Point mutations in a minibinder against a TetR-type protein

The target was an HTH tetR-type domain-containing protein. Its site was a mostly helical surface, with a hydrophobic patch bordered by charged residues and loops.

Target sequence: MARPRKFDEQALLDAATELFWSQGYDETSVDDVSTASGVGNGSIYAAYGSKQGLFLAVFERYCDRRAAFVEGVMDASYDSAREAARAFFDAIIVDCSTQPGRRGCLMINSMASLGPKVPEVAAAGRRSTARMEQSLTDRLSEVLERSGDELATVSANLVLVSQGLIQLSRQGVPRERLDEIAAVSFDALPDAA

Starting minibinder, 63 residues: SEELREALSRIFKNLNKENTLFLAYVYLSQKYVDEDVKEIIKEIFKEKGLEKEFDEIIKKVKQ

Here is the predicted structure of the unmutated complex.
Amino acid sequence: MARPRKFDEQALLDAATELFWSQGYDETSVDDVSTASGVGNGSIYAAYGSKQGLFLAVFERYCDRRAAFVEGVMDASYDSAREAARAFFDAIIVDCSTQPGRRGCLMINSMASLGPKVPEVAAAGRRSTARMEQSLTDRLSEVLERSGDELATVSANLVLVSQGLIQLSRQGVPRERLDEIAAVSFDALPDAA
Amino acid sequence: SEELREALSRIFKNLNKENTLFLAYVYLSQKYVDEDVKEIIKEIFKEKGLEKEFDEIIKKVKQ
């Protein structure tokens, strides 16, 4: 039987997310999270075991929310595949281009820095990416009246491009240029089935 | 900017209430939220009759 927690776990994970995202894994200590959240070091270690354990909890929650974000955008009516893909890119570009300090996406940043060394980071990122791809496939399949198998690679391409746009945003590329690049991708989709 | 307004309008245009609140929360829960994003989402919520829900989100994210 799991012991009851003595703190608001979601508030703790919110504070930890901000620190890991803004400062990076290596530059963030459990002490930093304790100070920012008001949760004692002992309670954090009891709940998560280590800095890496805390980070994995943050990262898995972030990845799930990231996929849910895309699923939410795709859970709407669209008149065309281009309109659906445009909404997908709009949502991603607004998010990354308005992040404080153009800090990109915690999932993509951490997959690059920690994925090779920490299998759980790579696995959580892949699951999130697969959910995003499936969400696009489902919406595009419905709008184009085509099988998901025909559209799986198209959807993977759209997600790939979106992740590249996030990285360009982190490098300071202005939103107008990101929009132009995205338009190449969504303009390539058929208007109708 | 006008481009930002148009992008946010397209994002929220067809969302149900649950996803409208969720996506707004995602955008507004930043430590240093972009003021243009905040103002545009406020306008979108006003147009949808969701002013109370916008105020609730802002109160929640201030922590």

The binder's first helix lay against target Asp90, Ala91 and Val94, and its second covered target Phe69, Gly72 and Val73. All structures and changes in binding came from computation, not experiment. Each variant was built on and compared with the parent sequence, meaning the best design up to that point.

1. Q30M ranked far worse. Gln30, in a binder loop, had only grazed target Asp95, Gln99 and Pro100. The methionine variant could not be placed reliably on the target, so its contacts offered no explanation.

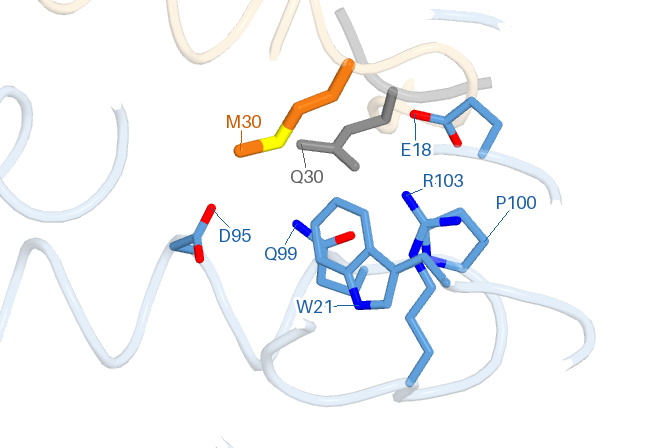
Q30M near target Asp95, Gln99 and Pro100, with the old side chain gray, the new one orange and target residues blue. Each close-up shows one of several predicted models, with close polar atoms joined by dashes; the text follows the consensus of the predictions, so the two can differ.

2. Y27F left predicted binding about the same. On the binder's second helix, Tyr27 rested against target Phe69, Val94 and Asp95 and hydrogen-bonded to the backbone of target Ala91. Phenylalanine kept the packing without the bond, suggesting that the ring mattered more than its hydroxyl. Tyrosine stayed.

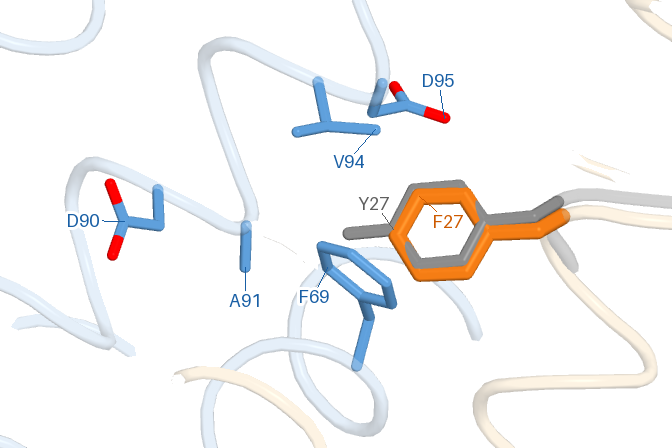
Y27F with target Phe69, Ala91, Val94 and Asp95.

3. Y27R was expected to reduce affinity. The binder adopted a different pose, in which arginine merely brushed target Gly72 and Asp75. A flexible, charged side chain was probably a poor substitute for the ring between target Phe69 and Val94.

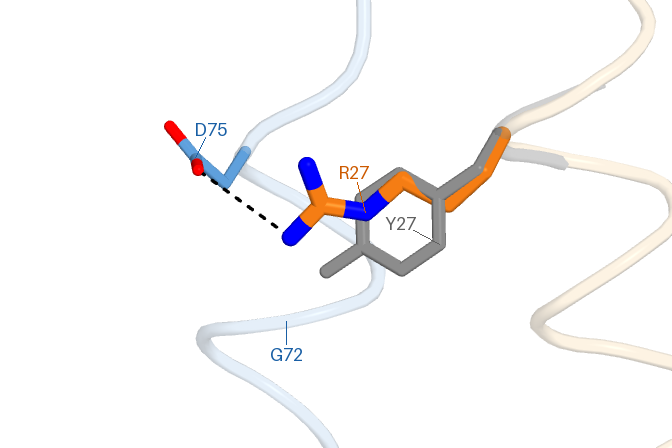
Y27R near target Gly72 and Asp75, with the old binder laid onto the new pose.

4. With V26Y, predicted binding was far stronger. Valine on the second helix had reached only target Phe69. Tyrosine kept that contact, lay against target Arg65 and hydrogen-bonded to target Arg66, while binder Lys31 met target Glu18. The larger side chain apparently covered surface beyond valine's reach. This variant became the parent sequence.

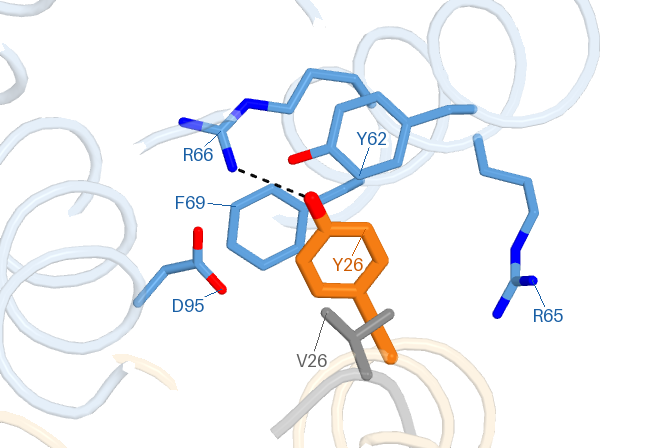
V26Y with target Arg65, Arg66 and Phe69.

5. L4Y was predicted to be harmful. Leu4, early in the binder's first helix, touched target Val94. Tyrosine held on to it, added target Thr98 and Arg175, and hydrogen-bonded to target Ser97; the backbone of binder Glu3 also bonded to target Arg175. These gains did not explain the decline.

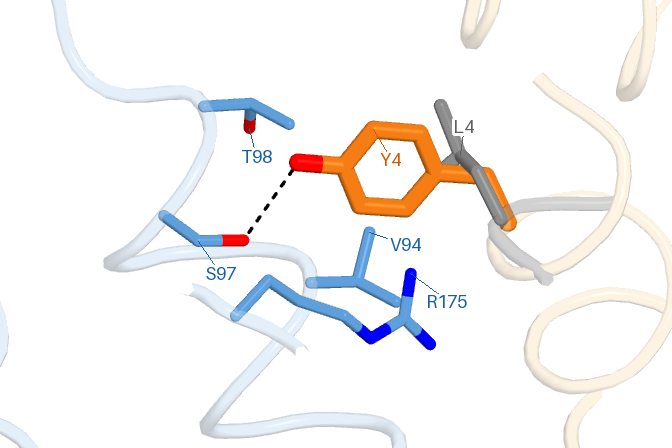
L4Y beside target Val94, Ser97, Thr98 and Arg175.

6. L15F made the modelled interface deteriorate sharply. Leu15, in the loop between the first two binder helices, had skimmed target Gly72, Val73 and Ala76, and phenylalanine pressed more closely on the latter two. Among other shifts, binder Asn19 and Leu23 lost target Gly72, and Asn19 lost its hydrogen bond to target Asp75. The ring may have displaced its neighbours.

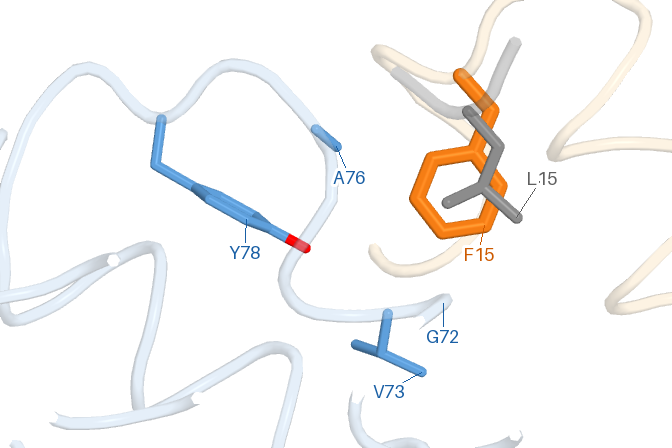
L15F with target Gly72, Val73 and Ala76.

7. N19H was expected to reduce affinity greatly. Asn19, on the binder's second helix, sat against target Gly72 and hydrogen-bonded to target Asp75. Histidine touched both but bonded to the aspartate's backbone instead, so the small amide may have suited the carboxylate better. Elsewhere, binder Glu3 approached the like-charged target Glu176, and binder Gln30 bonded to target Asp95.

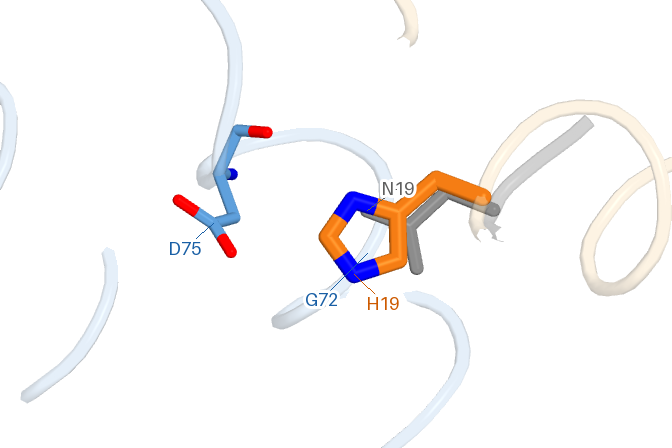
N19H next to target Gly72 and Asp75.

8. Predicted binding was much weaker with N14M. The binder's loop asparagine had hydrogen-bonded to the backbone of target Ser77, whereas methionine leaned on target Tyr78. Nonpolar contact seemingly could not replace that polar anchor, although binder Glu3 and Gln30 also shifted as in the previous variant.

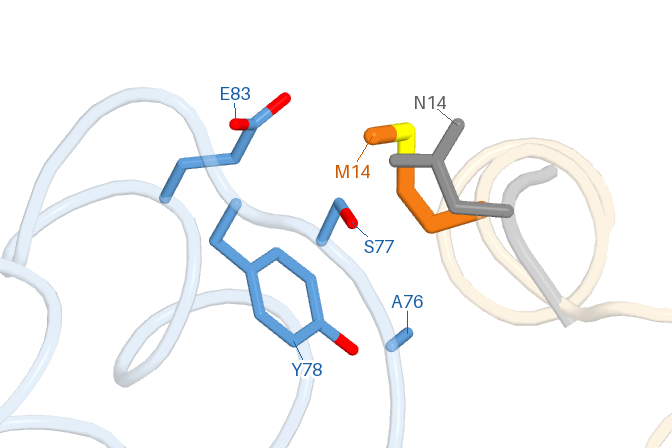
N14M near target Ser77 and Tyr78.

9. L23V improved the modelled interface. Both side chains, on the second helix, contacted target Phe69, Gly72 and Val73. With valine, binder Leu15 settled on target Val73 and binder Tyr26 gained packing and a hydrogen bond with target Asp95, though binder Phe22 lost target Phe69. The smaller residue perhaps let its neighbours sit closer. The parent sequence now carried V26Y+L23V.

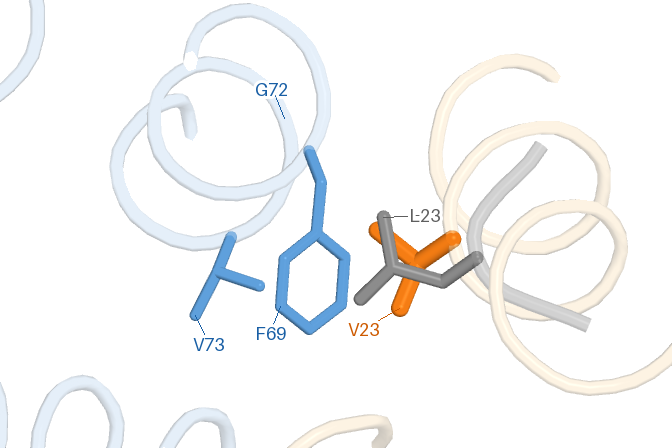
L23V with target Phe69, Gly72 and Val73.

10. Y27K was predicted to be very harmful. Lysine formed a salt bridge with target Asp95 but gave up the ring's packing, including target Phe69 and Val94, and the bond to target Ala91. Binder Tyr26 also lost its hydrogen bonds to target Arg66 and Asp95. As with arginine, charge appeared unable to stand in for an aromatic ring.

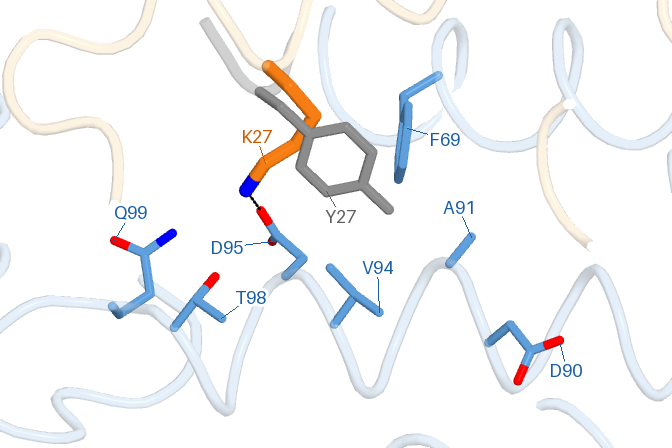
Y27K among target Phe69, Ala91, Val94 and Asp95.

11. F22I ranked about level with the parent sequence and was not kept. Either side chain on the second helix touched target Ala68, so a ring seemed unnecessary there. New contacts from binder Tyr26 to target Tyr62 and Arg66, and from binder Gln30 to target Trp21, brought no clear benefit.

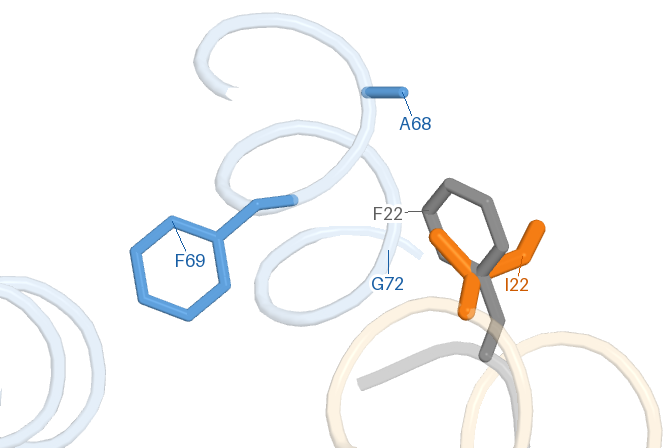
F22I beside target Ala68, Phe69 and Gly72.

12. K31R was predicted to be harmless, but no better. Arginine in this binder loop lay against target Glu18 just as lysine had, consistent with an exchange between two long, positively charged side chains. Lysine remained.

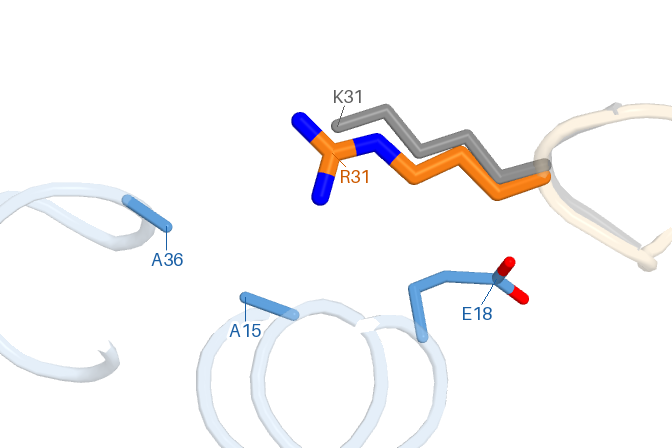
K31R with target Ala15, Glu18 and Ala36.

13. Expected affinity hardly moved with Y26H. Histidine preserved the packing on target Phe69 and Asp95 and the hydrogen bond to the latter, but no longer reached target Arg65 or Arg66; binder Tyr32 also left target Glu18. The arginine contacts therefore looked dispensable in this background. Tyrosine was retained.

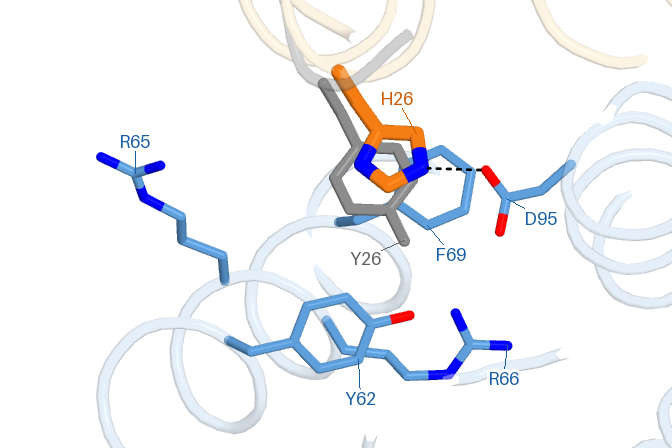
Y26H near target Arg65, Arg66, Phe69 and Asp95.

14. L15Y ranked far worse. Leucine had rested on target Val73, while tyrosine met target Ala76 instead. Binder Phe22 gained target Gly72, but binder Ile11, Asn14 and Asn19 lost their packing on target Val94, Ser77 and Gly72, respectively. Together with L15F, this suggested that the loop had too little room for a ring.

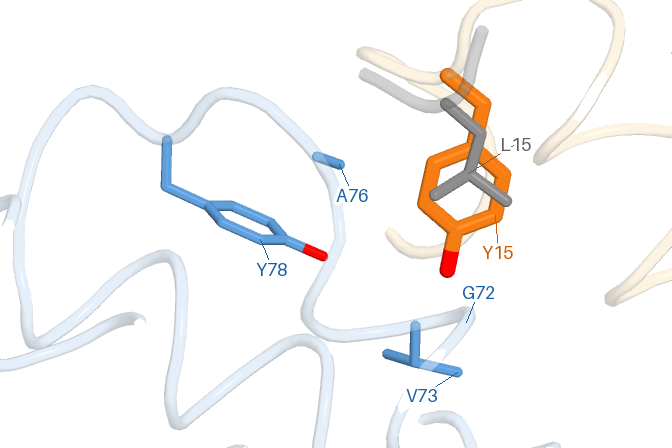
L15Y with target Gly72, Val73 and Ala76.

15. L8S made little difference to predicted binding and was not adopted. Leu8, on the binder's first helix, had packed against target Val94, which serine scarcely reached. That contact may have been expendable because binder Leu4, Ile11 and Tyr27 also surrounded the valine.

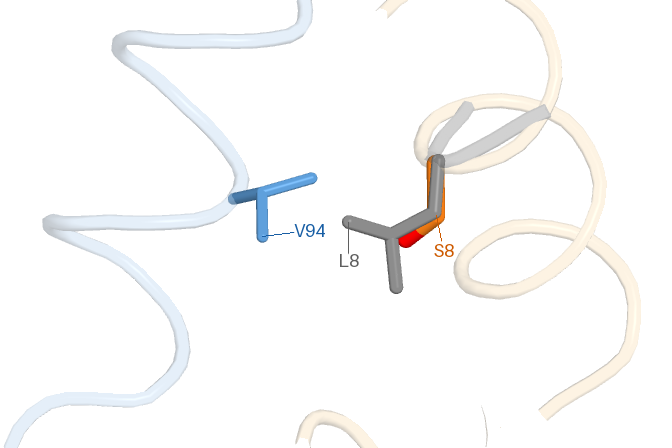
L8S beside target Val94.

16. Y27F, now on the V26Y+L23V parent sequence, again ranked about the same. The ring stayed on target Phe69, Val94 and Asp95 without the bond to target Ala91, and binder Leu4 picked up target Arg175. The hydroxyl once more seemed optional, though tyrosine was kept.

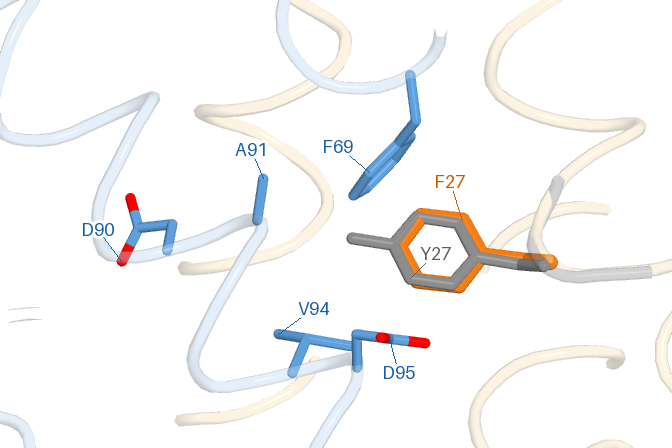
Y27F among target Phe69, Ala91, Val94 and Asp95.

17. Y26W was predicted to be neutral and was not carried forward. Tryptophan spread over target Tyr62, Arg65, Arg66, Phe69 and Asp95, keeping the hydrogen bond to Asp95 but not the one to Arg66. All three rings tried here covered target Phe69 and bonded to target Asp95, which might explain their similar ranking.

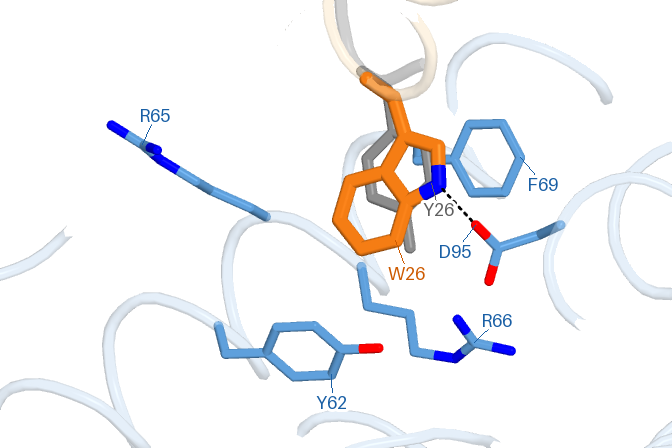
Y26W with target Tyr62, Arg65, Arg66, Phe69 and Asp95.

18. L4F weakened predicted binding. Phenylalanine traded leucine's contact with target Val94 for target Thr98 and Arg175. Binder Ile11 also lost that valine, while binder Glu3 gained the arginine. Since tyrosine had ranked worse even while touching the valine, ring bulk seemed a likelier shared cause than the lost contact alone.

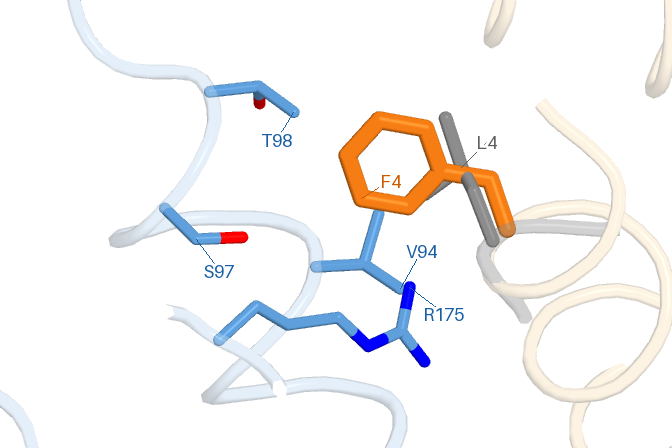
L4F near target Val94, Thr98 and Arg175.

The best design overall was V26Y+L23V, which ranked far better than the start and had a confidently predicted interface.

Final sequence: SEELREALSRIFKNLNKENTLFVAYYYLSQKYVDEDVKEIIKEIFKEKGLEKEFDEIIKKVKQ

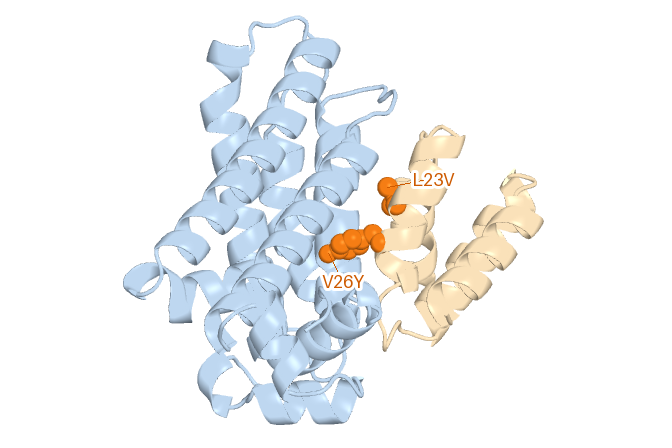
The final complex, with the target pale blue, the binder pale orange and the side chains of binder Val23 and Tyr26 as orange spheres.

Against this target, the predictions favored aromatic rings at binder positions 26 and 27, together covering target Phe69, Val94 and Asp95. Position 26 suited a ring able to hydrogen-bond, whether tyrosine, histidine or tryptophan, while position 27 accepted tyrosine or phenylalanine. Nearby, they preferred compact valine to leucine at position 23, and asparagines at 14 and 19 for hydrogen bonds to target Ser77 and Asp75. Binder Ile11 on the hydrophobic patch, and the salt bridges from binder Arg10 and Lys13 to target Asp90 and Glu83, also formed part of the interface, but those residues were never varied.

Binder positions 8, 22 and 31 each tolerated the one substitution tried. The predictions argued against positive charge at 27, aromatic bulk in place of leucine at 4 or 15, histidine at 19, and methionine at 14 or 30.